# Shaping a minibinder against a RelE/StbE toxin

The target is an mRNA interferase toxin of the RelE/StbE family, from a type II toxin-antitoxin system in the Terrabacteria group.

Target sequence: MYHVEYSKRAKKQIKKLDKSVQRLLFAWIDKNLEGCDNPRQHGKGLTANRANQWRYRIGNYRLICDIQDDKAVILALEFGHRSTIYVRGE

The starting binder, 94 residues long: DEEKFLGMLSQSLKLPNGKLLAYVSILGNPEEENVEYFVSITSEEKGKFYFEFTKPKEEALKILKEKISKIFKEKLGAEISFKKGKIKLVKILN

The predicted pose of the binder on its target:
Amino acid sequence: MYHVEYSKRAKKQIKKLDKSVQRLLFAWIDKNLEGCDNPRQHGKGLTANRANQWRYRIGNYRLICDIQDDKAVILALEFGHRSTIYVRGE
Amino acid sequence: DEEKFLGMLSQSLKLPNGKLLAYVSILGNPEEENVEYFVSITSEEKGKFYFEFTKPKEEALKILKEKISKIFKEKLGAEISFKKGKIKLVKILN
């Protein structure tokens, strides 16, 4: 069973967004990630060689995570609008 | 300081034997005049408990703690405390 944690950077990025966007993010995480058995059921890996870096699509927003299977943690690294989030390997 | 930073908490709460009691996830910004909190408490055995509310910032943190404590006591059989932005297990209730 996995749970989501947030990096300092992700927290700062989320704090700057409108409440409606924060609500969208939290509802999506609660439905799809919190308590899940397969964090890779949604989204896509960022690189071929490091499948632990994962990207989720949440409307026009992107959530970049580090999936730490040994701890059952999905670490949110970055969150933002698709136009402002750099995604390596794309 | 911890209440100042968006109010985001994501924490596993474990029993003394290391077994997971629950995951707690909180989102809110306690510096706003009217604070909206979103809370998820996930227990493998007891299911998921979700709630949200909006209250003036003078009341919001107190109500947040009361609502979370009530779920732990009534649904998870546990008494908890809040210290320095973390939730701590106080005791298991019979």

The site on the target takes in strand residues such as H3 and Y6, loop residues such as M1 and E34, and a helical surface that includes basic K19 and R23, polar Q22, nonpolar I14 and F26, and acidic D30. All structures and binding outcomes here are computed, not measured. Each variant is built on, and compared with, the best design so far, called the incumbent.

## E36I

What happens when glutamate 36, on the binder's third strand, becomes isoleucine?

Prediction: Affinity is higher, and E36I is carried forward. E36 makes a salt bridge with target R23 and a backbone hydrogen bond to target K19, whereas I36 simply rests against K19. Elsewhere, binder L27, K48 and E52 gain packing against target I14, D30 and R23, respectively. Isoleucine favors strands and may help the sheet settle.

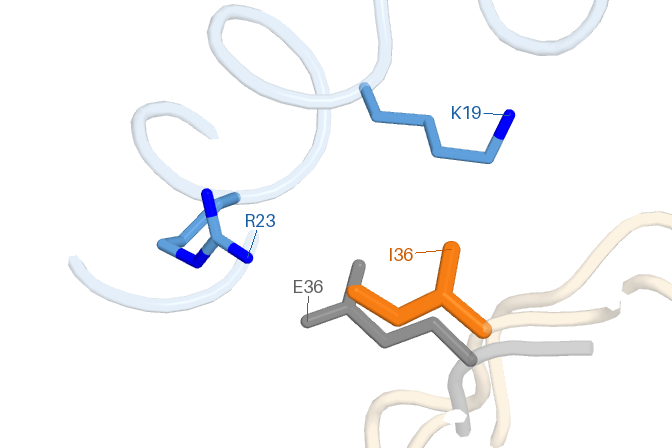
E36I, with the old side chain gray, the new one orange, and target K19 and R23 blue. The close-ups each come from a single predicted structure, whose polar contacts are dashed; the description keeps to bonds found in a majority of the models.

## K48Y

Can tyrosine stand in for lysine on the binder's fourth strand?

Prediction: K48Y scores far below the incumbent. K48 lies against target D30, forms a salt bridge with it, and hydrogen-bonds to the backbone of target D30 and E34. Tyrosine lacks the charged amine that probably anchors this arrangement, but the variant cannot be placed reliably, so its contacts are unknown.

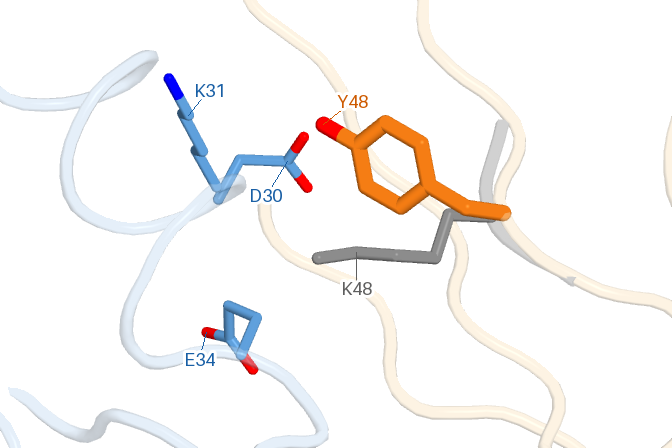
K48Y laid onto the earlier design's pose, with target D30, K31 and E34.

## I36T

Does it matter if binder I36 becomes the smaller, more polar threonine?

Prediction: I36T scores about level with the incumbent, so isoleucine stays. Either side chain leans on target K19. Both are uncharged and branched at the beta carbon, which may count for more than hydrophobicity.

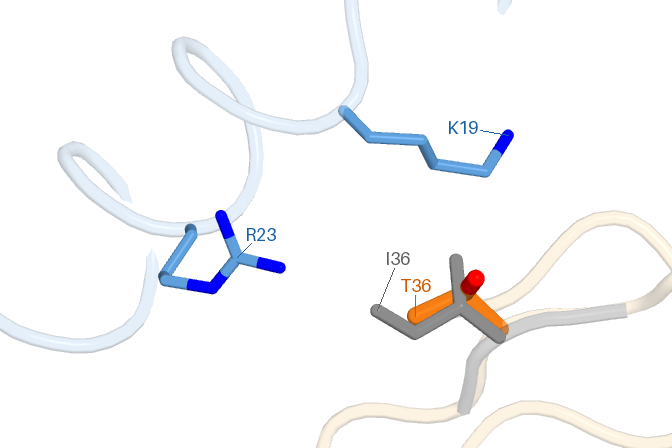
I36T beside target K19 and R23.

## K48I

How does isoleucine fare in place of binder K48?

Prediction: K48I underperforms in silico by a wide margin. No trustworthy binding arrangement emerges. A hydrocarbon side chain cannot reproduce lysine's bonds to target D30 and E34, which again suggests that the amine matters.

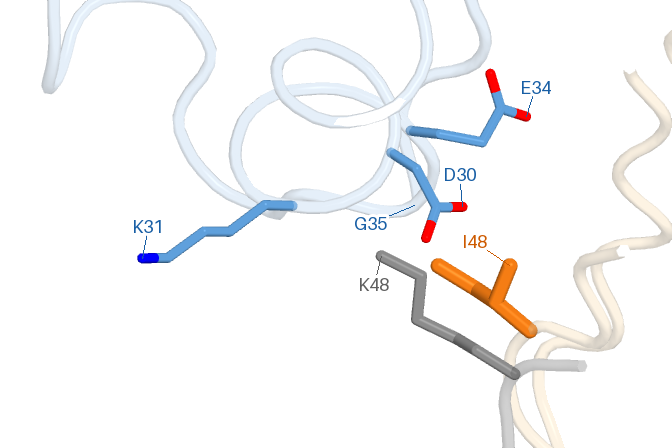
K48I with target D30, K31, E34 and G35.

## F38Y

What does adding a hydroxyl to F38, on the binder's third strand, do?

Prediction: F38Y is predicted to weaken binding. Both rings sit against target R23 and F26, while binder L27 loses target I14 and binder T42 gains target M1. The hydroxyl may be awkward to accommodate, though the ring's unchanged partners offer no clear explanation.

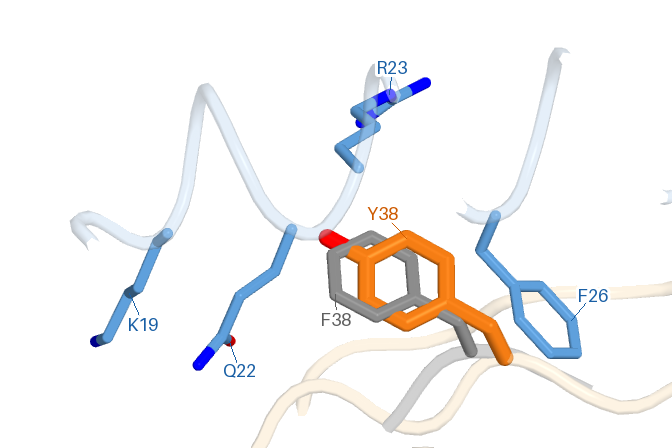
F38Y among target K19, Q22, R23 and F26.

## E52S

Suppose E52, on the binder's fourth strand, becomes serine: what follows?

Prediction: Affinity is lower. Glutamate both packs against target R23 and pairs with its charge; serine offers a hydrogen bond, probably a poorer substitute. Binder L27 also parts from target I14 and Q22, although binder T42 picks up target M1.

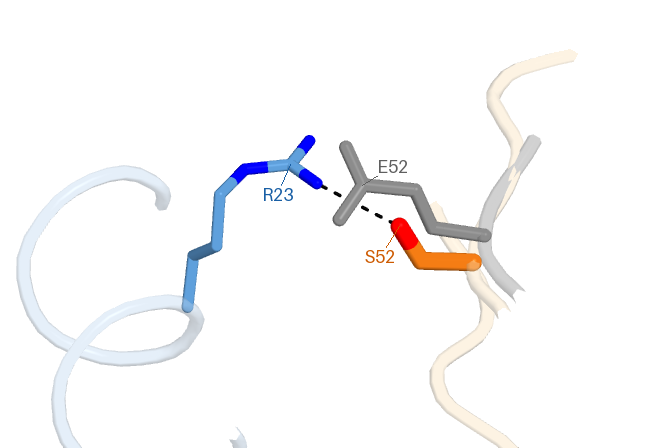
E52S beside target R23.

## N29S

And what does serine do in place of N29, on the binder's second strand?

Prediction: N29S outperforms the incumbent in silico and is kept alongside E36I. Asparagine has no lasting contact with the target, whereas serine hydrogen-bonds to target Q22. The shorter side chain seems to position its polar group well enough to offset the loss of binder L27's contact with target I14 and binder E32's salt bridge with target K19.

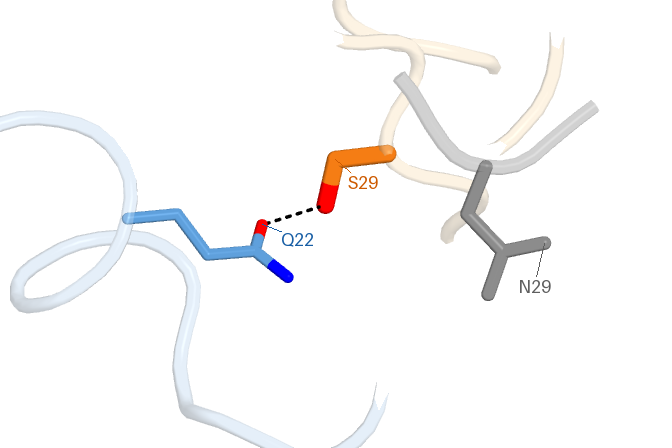
N29S beside target Q22.

## V39N

Is binding sensitive to replacing V39, on the binder's third strand, with asparagine?

Prediction: V39N scores below the incumbent. Valine only grazes target F26, and asparagine has no persistent target partner, so the contacts explain little. Losing a nonpolar, strand-favoring residue may unsettle the binder's own fold.

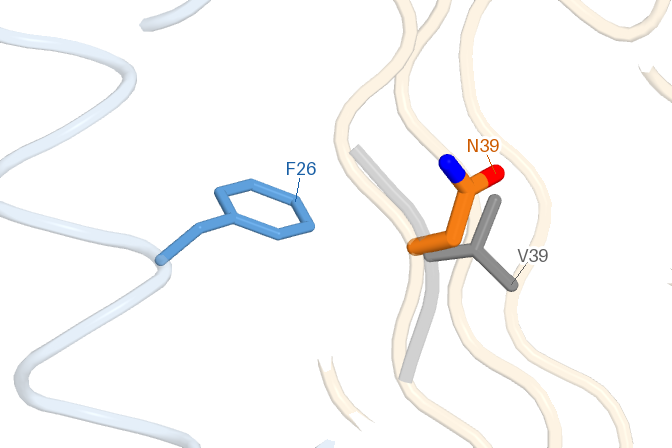
V39N with target F26.

## E52D

What if binder E52 keeps its charge but shortens to aspartate?

Prediction: Affinity is lower with E52D. The salt bridge to target R23 survives, while binder S10 loses a hydrogen bond to target H3. Charge alone appears insufficient; glutamate's reach may let the pair form without disturbing the rest of the interface.

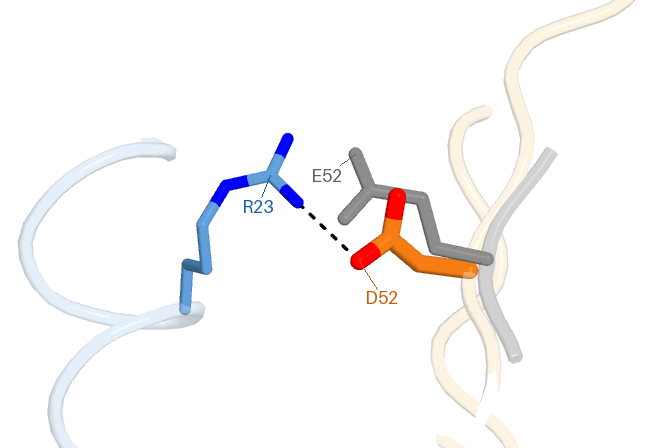
E52D beside target R23.

## I36E

With S29 in place, how does the binder respond to glutamate returning at position 36?

Prediction: I36E underperforms in silico. Glutamate only brushes target K19, where isoleucine packs, and binder S29 loses its hydrogen bond to target Q22. A new backbone hydrogen bond from binder G28 to target K15 and the restored salt bridge from binder E32 to K19 apparently do not compensate.

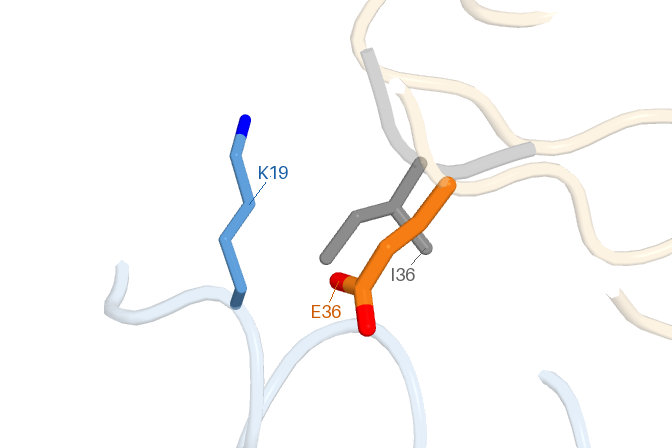
I36E beside target K19.

## I36V

Does trimming binder I36 to valine change anything?

Prediction: Affinity is essentially unchanged, and the incumbent stands. Valine no longer holds steady contact with target K19, so that packing seems dispensable. What isoleucine, threonine and valine share is a neutral, beta-branched side chain suited to a strand.

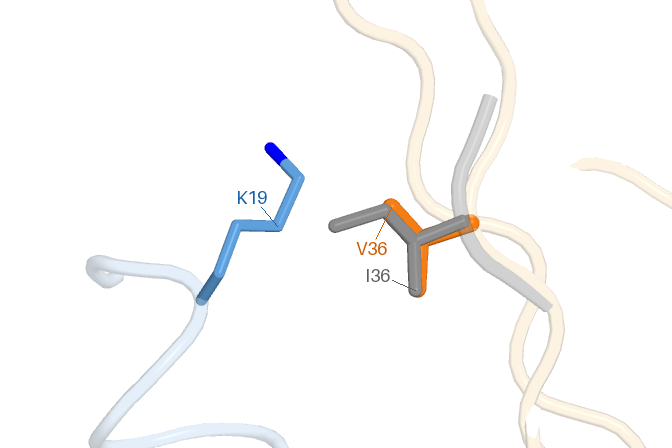
I36V with target K19.

## S25D

How does aspartate fare in place of S25, on the binder's second strand?

Prediction: S25D is predicted to weaken binding. Serine touches target F26 and hydrogen-bonds to target E34. Aspartate lies against both, but trades that bond for a negative charge close to E34, a likely repulsion. Binder K48 and Y50 also lose their packing against target D30.

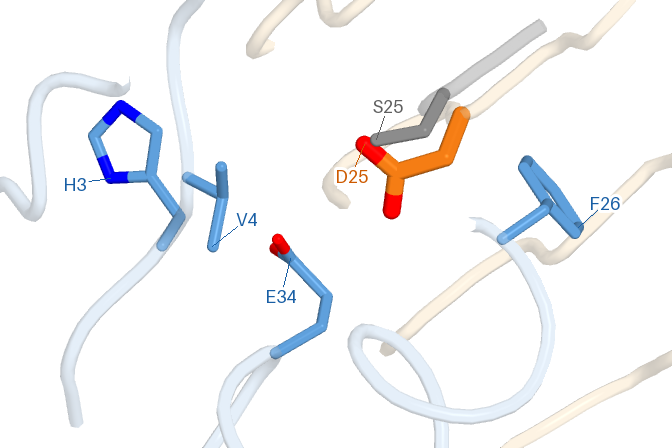
S25D among target H3, V4, F26 and E34.

## E52S with S29 present

What does E52S do now that the binder carries N29S?

Prediction: The variant scores far below the incumbent. The salt bridge with target R23 disappears, and this time serine finds no stable target contact in exchange. Binder S10 also loses its hydrogen bond to target H3. Taken with E52D, this suggests that the position needs both length and charge.

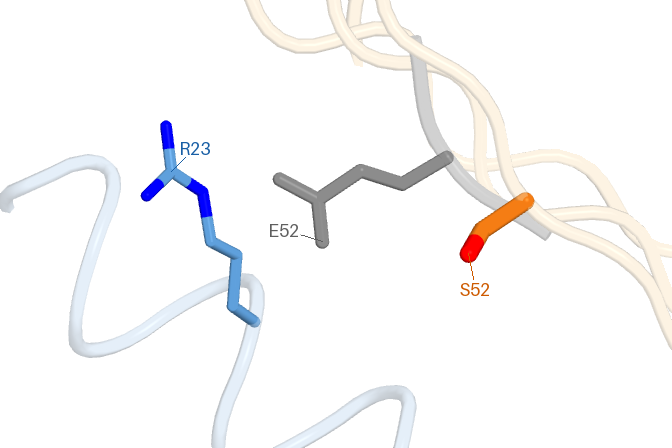
E52S with target R23.

## L27Y

What happens when L27, on the binder's second strand, grows into tyrosine?

Prediction: L27Y is predicted to strengthen binding, and the incumbent becomes L27Y/N29S/E36I. Leucine contacts target Q22 and F26; tyrosine keeps both, reaches target I14 and hydrogen-bonds to Q22. A ring with a polar tip plausibly suits this mixed surface. Binder F38 also gains target Q22, although binder M8 and S25 lose packing against target I14 and F26, respectively, and binder S10 loses its bond to target H3.

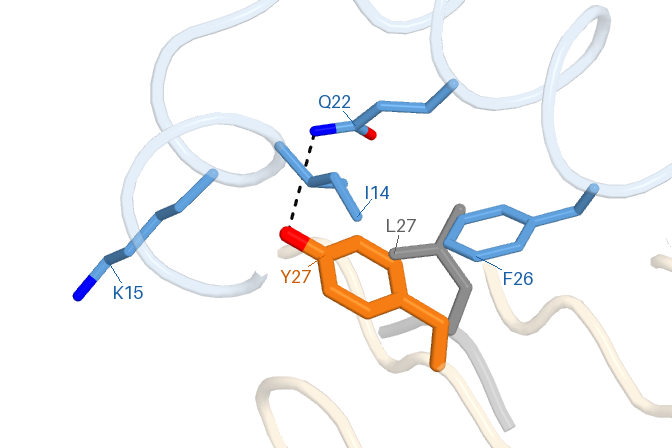
L27Y among target I14, K15, Q22 and F26.

## F38M

Can flexible methionine take the place of binder F38?

Prediction: F38M performs about as well as the incumbent in silico, and phenylalanine stays. Methionine retains target R23 and F26 but not Q22. Binder M8 shifts from target K11 to I14, Q22 and L25, while binder Y27 loses I14 and binder S29 its hydrogen bond to target K19. Nonpolar bulk seems sufficient here, even without a ring.

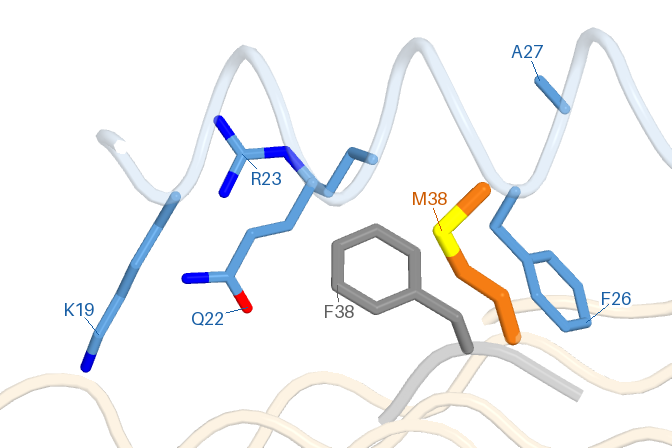
F38M among target K19, Q22, R23, F26 and A27.

## Y50W

What comes of enlarging Y50, on the binder's fourth strand, to tryptophan?

Prediction: Y50W scores below the incumbent. Both residues cover target F26, A27 and D30, but tryptophan lacks tyrosine's hydrogen bond to the A27 backbone. Binder P30 also loses its backbone hydrogen bond to target K19. The larger ring apparently cannot make up for a well-placed hydroxyl.

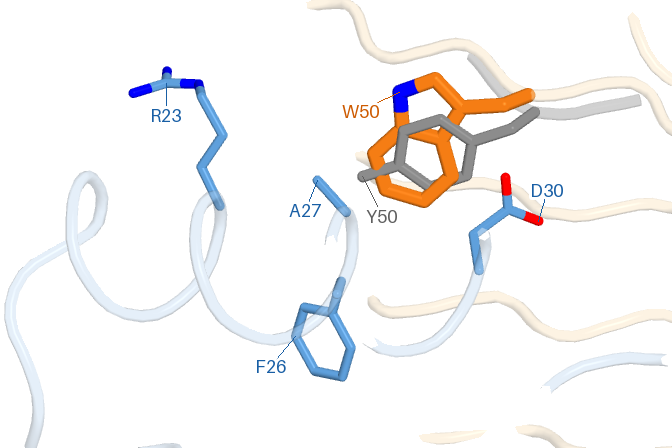
Y50W with target R23, F26, A27 and D30.

## F38T

How does strand-favoring threonine serve in place of binder F38?

Prediction: Affinity is much lower. Threonine still meets target F26 but gives up Q22 and R23. Binder Y27 and I36 lose target I14 and K19, respectively, and binder S29 loses its bond to Q22, despite gains at binder M8, S10 and S25. Since methionine is tolerated, the likely problem is too little nonpolar bulk.

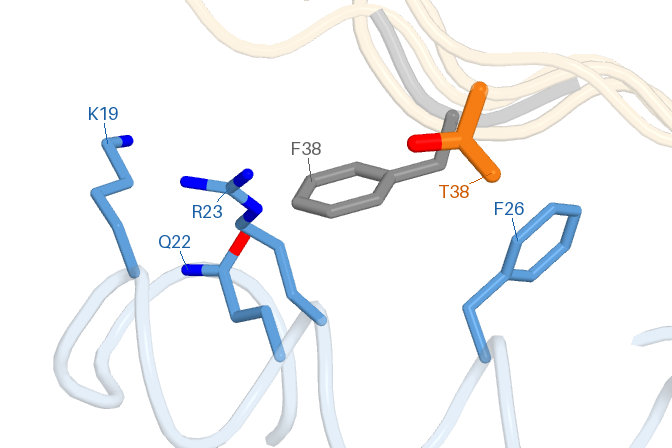
F38T among target K19, Q22, R23 and F26.

## Y50Q

Can glutamine, also a hydrogen-bond donor, do the work of binder Y50?

Prediction: Y50Q underperforms badly in silico. Glutamine touches target D30 and bonds to its backbone, but abandons target F26 and A27. Binder Y27 loses target I14, and binder S29 loses its packing against target K19 and its bond to target Q22. Tyrosine's ring thus appears to matter as well as its hydroxyl.

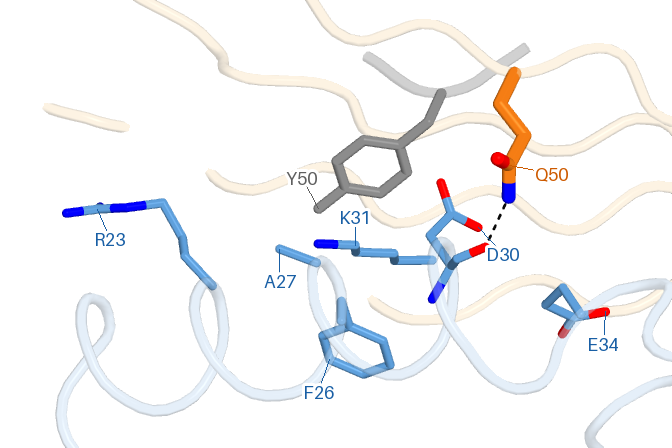
Y50Q with target R23, F26, A27, D30, K31 and E34.

## L27Y/N29S/E36I

The best design overall carries the replacements L27Y/N29S/E36I. Its predicted affinity is far higher than that of the starting binder, and its interface is modelled with confidence.

Final sequence: DEEKFLGMLSQSLKLPNGKLLAYVSIYGSPEEENVIYFVSITSEEKGKFYFEFTKPKEEALKILKEKISKIFKEKLGAEISFKKGKIKLVKILN

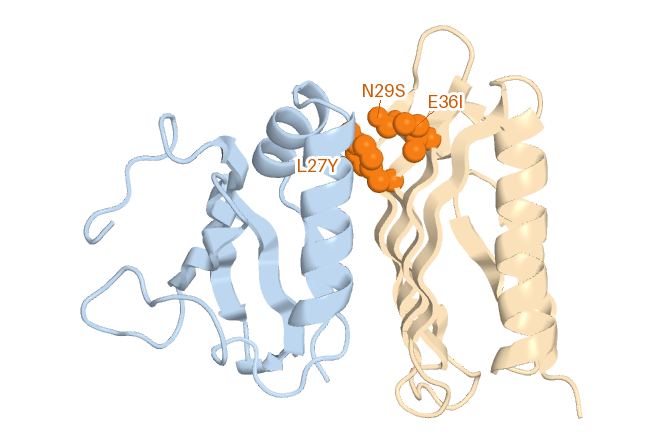
The final complex, with the target pale blue, the binder pale orange, and the side chains of L27Y/N29S/E36I as orange spheres.

So what does this target want? The predictions favor a binder sheet that surrounds target F26 with substantial side chains: M8, Y27, F38 and Y50. Position 38 calls for nonpolar bulk, either phenylalanine or methionine. At 27 and 50, tyrosine combines packing with hydrogen bonds to target Q22 and the A27 backbone, respectively.

Around that center, they favor lysine at binder position 48 for target D30 and the nearby backbone, glutamate at 52 for target R23, serine at 29 for target Q22 and K19, and a neutral, beta-branched residue at 36. They argue against acidic residues at binder positions 25 and 36, asparagine at 39, threonine or tyrosine at 38, tryptophan or glutamine at 50, a shorter side chain at 52, and giving up the amine at 48.